The target was the CTO1 family protein C17G9.12c from Schizosaccharomyces pombe: MLYIVDFDETITTYDTIHLLAEAVNKPEEWSVISDKYWQEYLAWREALPHSTTLTSYLPLLGGSRYLEEASIKRIEKSQYFSGLSEGALDNIVQLITLRAGFVEFINALVPDLRVSKTIFHVLSVNWSARVIEQTLLHHTDLTADLLCVHANDFDFDTSTNTTNGRILARNASSLLMNSTDKVREFRRIVQTDAVSSPLNVVYIGDSPTDFGCLQISPISILMRSNQKYYDILSRFEDVQLVDISEFPVQKAVPGKKIIYTCSDWCAIQKAFLA

The starting binder was a nanobody: EVQLVESGGGLVQPGGSLRLSCAASGFTVSSNYMSWVRQAPGKGLEWIGRIYTSGSTSYNPSLKSLVTISRDNSKNTLYLQMNSLRAEDTATYYCARSMWYRTGSDYWGQGTTVTVSS

Predicted structure:
């Protein structure tokens, strides 16, 4: 099995990006950046047309790229994230809690990961691949050689061993900012890892940034972090939501993409691991 | 299940004051960025202000002197205090939860209507 997995609210119980901004502890400077993004987001959201299919919804989500790029440029121009040490980033790990059953699930995979019978990737729009990596290494039996994180990351100034204020792509062709970017990198991961082996690919995510990958993955799992996201998908004419306890469904409805749903990693372990 | 329920709207005289409430369930208000947004009849969305996880607040500059955002973490409730109300403050008022860089992850209540009229 080739696992490609979202981080925030899929592996974690909460969104973690705000923890990065809070570690800098300059709330007035942050509010200037964050409020400008929110105003642009409100304008974009108000202009969104109604969609009845996932296929028509995904390009609309991709239309947010310009406001996501503008926000990253404001962050970099302000130098807001300049001067963080590796230790400061590692302290954020202590504030992160994991969704029920994840540690048990991943620790059960480790033997197969070591012999390449299974492969595990994280694919995230988060700004710190380091925090993702350290969270997983701290809480699980994973080692760095068994884990690949595709996300954004803070760049470091080697002369000071602190962040230089830039946000760069890590293990990705460009910044990961929205659903379209995740699909691009999903395809690159599958092309690299699935070509030499008949591994089934499973994508696991929780929110609209995952909807593109949920559409195209052979096996798709929605982690039910929020009833709104379930409700959005349930109204689409080209989507069929199925509880993971029914995996694998033998008869799909023609013209509909099956997306399995669950509330925790214990349900995924029961479905995929004996 | 995530829910946001606004209340406290109604008819108020010009120059009056009003406090709106937003009761949240299915998540912790103090662990999220929370916003108030309004929409006057026939107008677009207007951002009012935001409270950050730290408790810090920010406001639309045109409204800053008229509004105060607060929260009560023991009740998991967000508040909007409005003072010196004018007829142009007539609108539907929404509370919203959003987190950055997850397009489409914002969540909104149904809104509460405030009418400023003599």
């Amino acid at each position: 099995m080739l696992y490609i997995v979202d981080f925030d609210e899929t592996i974690t119980t909460y969104d973690t990006i705000h923890l990065l901004a809070e570690a800098v502890n300059k709330p007035e400077e942050w509010s200037v950046i964050s409020d400008k993004y929110w105003q642009e987001y409100l304008a974009w959201r108000e202009a969104l047309p109604h969609s009845t299919t996932l296929t028509s919804y995904l390009p609309l989500l991709g239309g947010s790229r310009y406001l996501e790029e503008a926000s990253i440029k404001r962050i970099e121009k302000s130098q807001y994230f300049s001067g963080l040490s590796e230790g400061a980033l590692d302290n954020i790990v202590q504030l992160i809690t994991l969704r029920a059953g994840f540690v048990e699930f991943i620790n059960a995979l480790v033997p197969d990961l070591r012999v390449s019978k299974t492969i595990f990737h994280v694919l995230s729009v988060n700004w710190s691949a380091r925090v993702i990596e350290q969270t997983l290494l701290h809480h699980t039996d994973l080692t760095a050689d068994l884990l690949c994180v595709h996300a954004n990351d803070f760049d470091f100034d080697t002369s000071t061993n602190t962040t230089n204020g830039r946000i760069l792509a890590r293990n990705a062709s460009s910044l990961l900012m929205n659903s379209t970017d995740k699909v691009r990198e999903f395809r690159r991961i599958v092309q690299t890892d699935a070509v030499s082996s008949p591994l089934n690919v499973v994508y696991i995510g929780d929110s609209p940034t995952d909807f593109g990958c949920l559409q195209i993955s052979p096996i798709s799992i929605l982690m039910r972090s929020n009833q709104k996201y379930y409700d959005i998908l349930s109204r689409f004419e080209d989507v069929q939501l199925v509880d993971i306890s029914e995996f694998p469904v033998q008869k799909a409805v023609p013209g509909k993409k099956i997306i399995y749903t669950c509330s925790d990693w214990c349900a995924i372990q029961k479905a995929f691991l004996a | 299940e995530v829910q946001l329920v606004e209340s406290g709207g109604g008819l108020v005289q010009p120059g009056g004051s009003l406090r709106l409430s937003c009761a949240a369930s299915g998540f912790t208000v103090s662990s999220n960025y929370m916003s108030w947004v309004r929409q006057a009849p026939g107008k677009g969305l207007e951002w009012i202000g935001r409270i950050y996880t730290s408790g810090s607040t920010s406001y639309n500059p045109s409204l800053k002197s008229l509004v105060t955002i607060s929260r009560d973490n023991s009740k998991n409730t967000l508040y909007l205090q409005m003072n010196s109300l004018r007829a142009e403050d007539t609108a539907t008022y929404y509370c919203a939860r959003s987190m950055w860089y997850r397009t489409g992850s914002d969540y909104w209540g149904q809104g509460t209507t405030v009418t400023v009229s003599s």

The site centred on a helical stretch of the target running from W30 through W38 to E46. Beside it lay hydrophobic I17, V125 and W127 and the acidic loop residues D8, E9, D15 and D206. The nanobody met the helix with its framework and all three binding loops, while CDR3 also reached the acidic patch. Residues are numbered sequentially along each chain, without an antibody numbering scheme. Every complex here was modelled, and every binding outcome was a prediction drawn from those models.

The first step, W100→Y + G104→V in CDR3, sharply reduced predicted binding. W100 had rested against target Y37, and the backbone of G104 had hydrogen-bonded to target Y41 and K228. The mutant could not be placed reliably. Valine may have restricted a backbone that needed glycine's freedom, but neither mutation was tested alone.

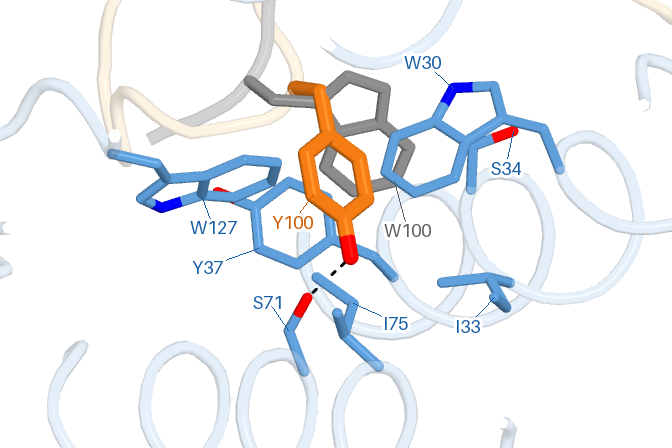
W100→Y near target W30, Y37 and W127, with the old side chain gray, the new one orange and target residues blue. The close-ups each come from a single predicted structure, whose polar contacts are dashed; the discussion ignores those that don't recur across predictions.

With Y101→S, also in CDR3, predicted binding was essentially unchanged, and the starting design remained the running best. Tyrosine had touched target I17, I72, V125 and W127, whereas serine kept only I17. The ring apparently contributed less than its contacts suggested.

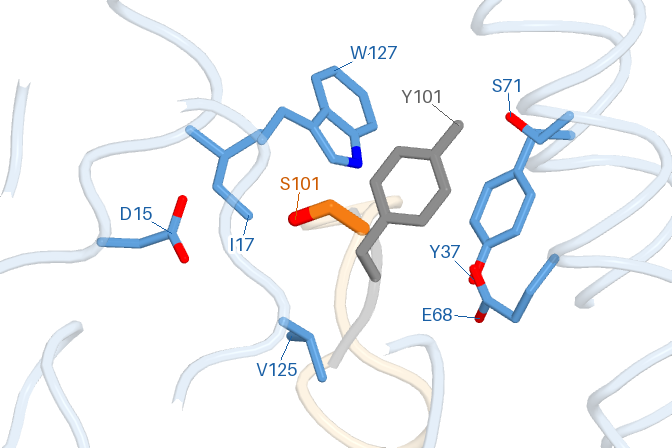
Y101→S beside target I17, V125 and W127.

Next, S56→R + S98→V + M99→Q reduced predicted binding. In CDR2, the arginine reached target P27, E28 and S31. In CDR3, valine stayed against target W38, and glutamine exchanged methionine's contact with target D15 for a hydrogen bond to E9. These contacts did not explain the decline.

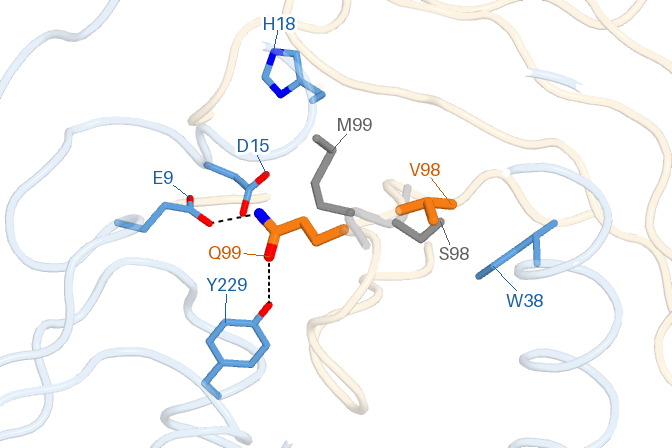
M99→Q + S98→V near target E9, D15 and W38.

Y101→A improved predicted binding and became the running best. Alanine gave up the ring's hydrophobic contacts, sitting against target W30 with its backbone hydrogen-bonded to S71. The nanobody shifted, bringing its A96 against target W38. Since serine had made little difference, the benefit may have come from being nonpolar as well as small.

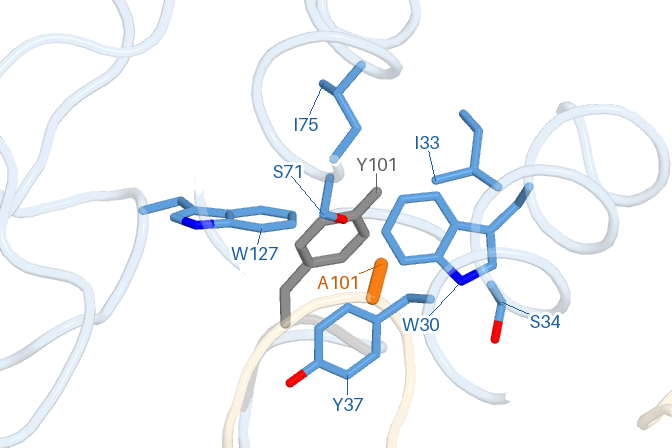
Y101→A near target W30, S71 and W127, with the old binder laid onto the new pose.

On that background, M99→Q + R102→F greatly reduced predicted binding. In CDR3, R102 had formed salt bridges with target D8 and D15. Phenylalanine kept contact with target I17 and V125 but offered the acids no charge, a plausible cost. Meanwhile, glutamine only grazed target Y37 and W38, where methionine had packed.

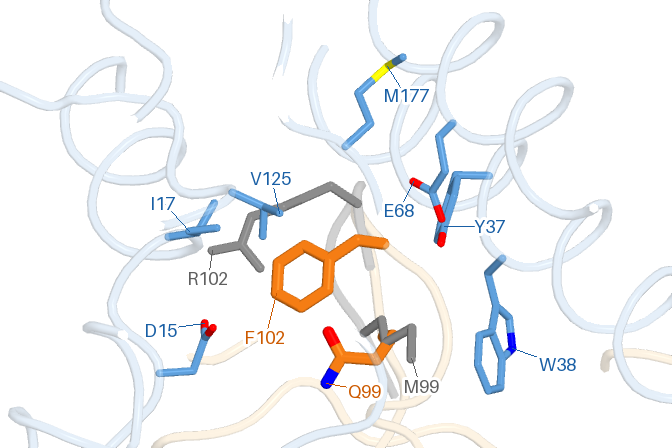
R102→F + M99→Q among target D15, I17, Y37 and W38.

S98→D + R102→H left predicted binding much reduced. Aspartate stayed against target W38, as serine had. Histidine found hydrogen bonds to target E68 and W127, but arginine's salt bridges disappeared. A shorter, mostly neutral side chain probably suited the acidic patch poorly, though the added negative charge at 98 could also have hurt.

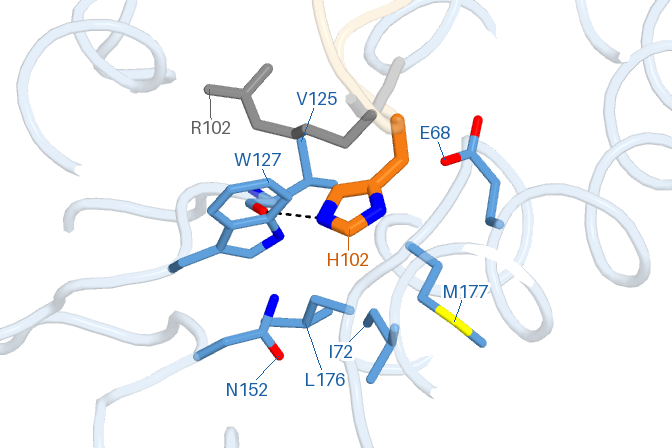
R102→H with target E68, V125 and W127.

After M99→Q + A101→Y + S105→K, predicted binding was steeply reduced. These CDR3 mutations replaced a methionine lying along target Y37, W38 and Y41, an alanine against W30, and a serine hydrogen-bonded to E9. No dependable model of the complex emerged, leaving the cause unclear.

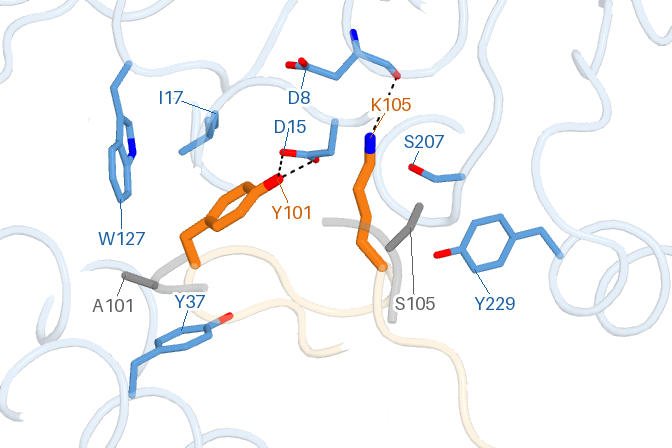
A101→Y + S105→K near target D15, W127 and Y229.

The pair M99→Y + T103→R also strongly reduced predicted binding. In CDR3, T103 had fitted against target E68 and T209, and M99 against the aromatic face of the target helix. The bulkier replacements may have crowded the loop, but their placement was too uncertain to tell.

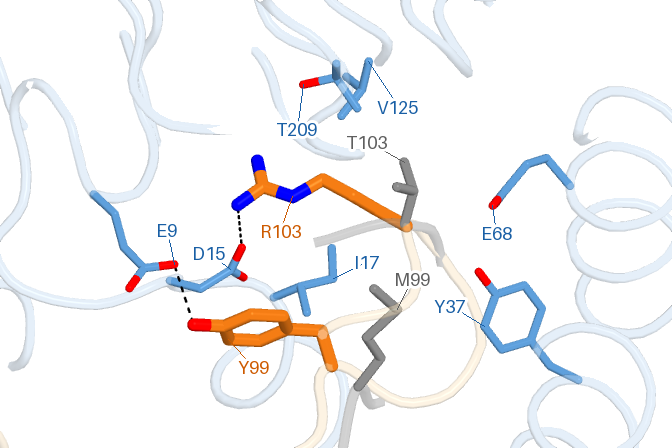
T103→R + M99→Y near target Y37, E68 and T209.

S54→R + M99→Q + A101→Y reduced predicted binding. CDR2 position 54, previously without a stable partner, reached target E22 and N25, while glutamine made little contact with the helix. Tyrosine returned to target I17, V125 and W127. Undoing the helpful alanine was a likely contributor, although this step did not isolate it.

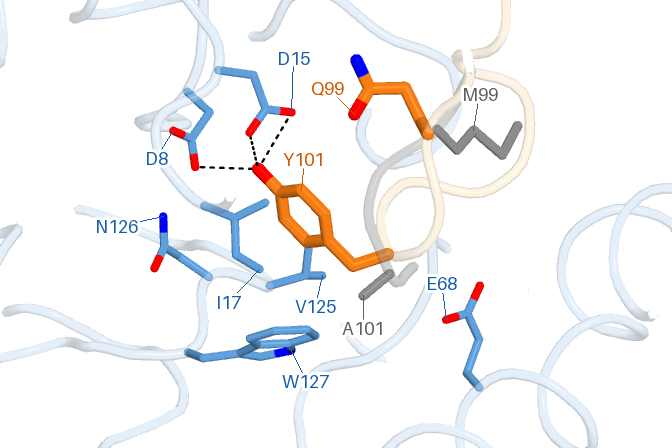
A101→Y + M99→Q near target D15, I17 and W127, with the old binder laid onto the new pose.

On its own, S56→R improved predicted binding and joined Y101→A in the running best. Serine had made no lasting contact, whereas the longer arginine hydrogen-bonded to target S31, suggesting that reach helped. The backbone of binder D106 also gained a hydrogen bond to target K228. A mutation from an earlier losing combination had proved useful in a different setting.

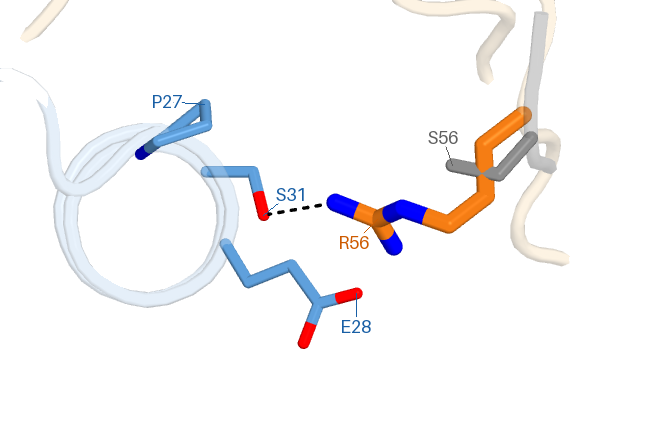
S56→R beside target P27, E28 and S31.

With Y52→Q + Y107→N, predicted binding was reduced. In CDR2, Y52 had leaned on target S31 and hydrogen-bonded to D35; glutamine bonded to the backbone of P27 instead. In CDR3, Y107 had engaged target E9, S225 and N226, while asparagine reached only N226. Lost aromatic packing at either position could have been responsible.

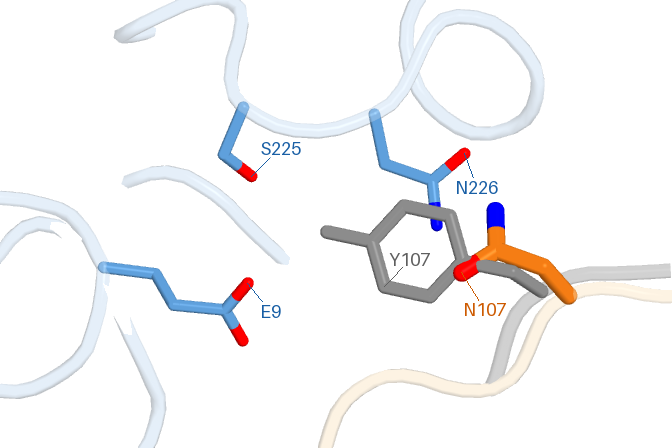
Y107→N beside target E9, S225 and N226.

M99→Q + W100→V slightly improved predicted binding, and both mutations were carried forward. Valine kept tryptophan's contacts with target I17 and H18, left Y14 and D15, and picked up W30. Glutamine merely brushed the helix, while binder Y33 gained hydrogen bonds to target E22 and W30. A smaller residue at 100 may have let neighbouring loops settle, but the credit belonged to the pair.

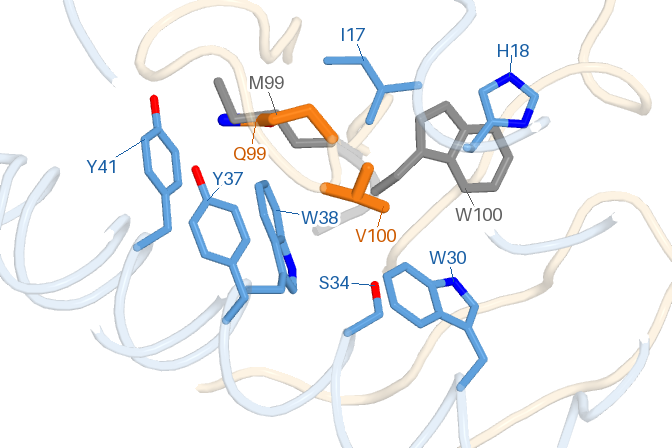
W100→V + M99→Q among target I17, H18, W30 and Y37.

T53→W + R56→L + Q99→M left predicted binding about unchanged and was not kept. In CDR2, tryptophan traded threonine's hydrogen bond to target E22 for packing across E22, P27 and W30 and a bond to N25. Leucine lost the salt bridge that arginine had by then formed with target E28, while methionine restored packing along the helix. Gains and losses may have cancelled.

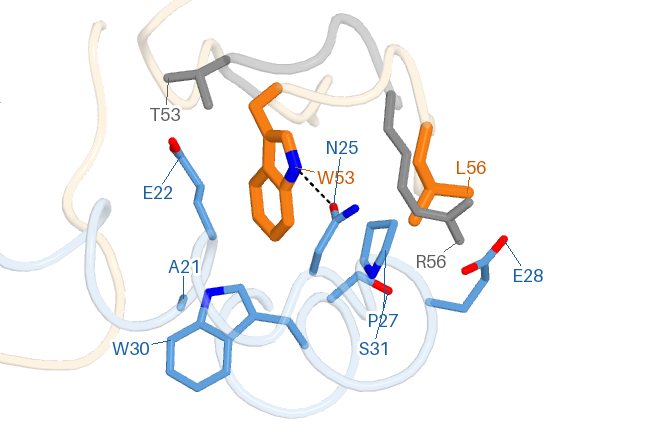
T53→W + R56→L near target E22, P27, E28 and W30.

Y33→F in CDR1 reduced predicted binding. Removing the hydroxyl erased the hydrogen bonds to target E22 and W30. The ring moved from target H18 and E22 toward S31 and S34, and the shifted nanobody lost framework contacts with target D35, L42 and E46. The hydroxyl appeared to help hold the whole binder in position.

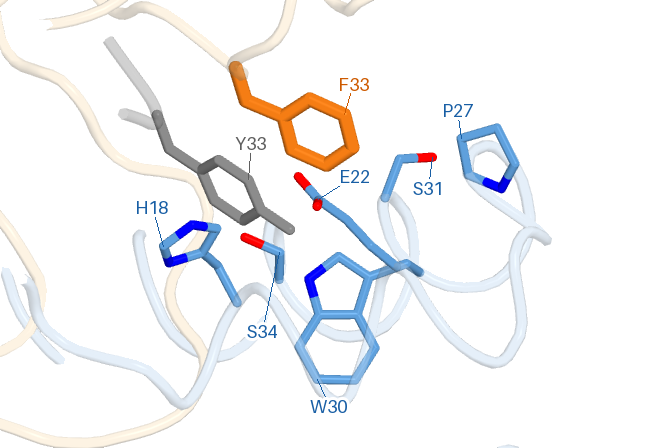
Y33→F among target H18, E22, W30 and S34.

The best design overall carried S56→R + M99→Q + W100→V + Y101→A, with predicted binding greatly improved over the start: EVQLVESGGGLVQPGGSLRLSCAASGFTVSSNYMSWVRQAPGKGLEWIGRIYTSGRTSYNPSLKSLVTISRDNSKNTLYLQMNSLRAEDTATYYCARSQVARTGSDYWGQGTTVTVSS

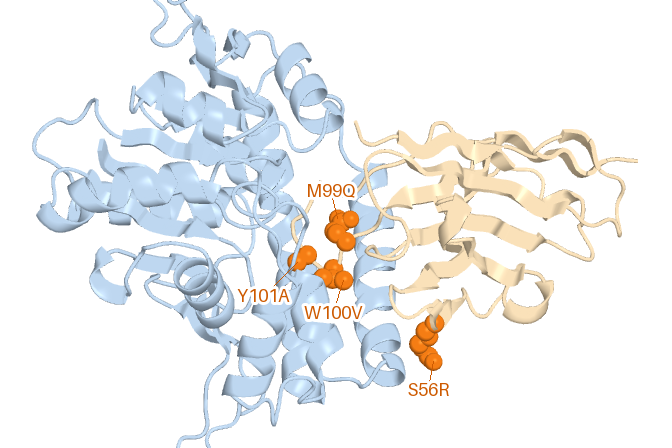
The final complex, with the target pale blue, the binder pale orange and side chains that differ from the start as orange spheres.

For this target, the predictions favored a binder that covered the helix with aromatic side chains and brought a positive charge to the acidic patch. Framework W47 and W108 enclosed target W38 and L42, binder Y52 hydrogen-bonded to target D35, and binder Y33 offered its hydroxyl to target E22 and W30. In CDR3, R102 paired with target E9, D15 and D206, while D106 paired with target R45 and K228. Of these anchors, only Y33 was tested by a lone mutation.

Around them, the predictions favored a small nonpolar alanine at 101, a long arginine at 56 and, more tentatively, compact valine at 100 together with glutamine at 99. They argued against removing the hydroxyl of Y33. They also disfavored combinations that took the charge from 102, added bulk at 103 or 104, or stripped the rings from 52 and 107.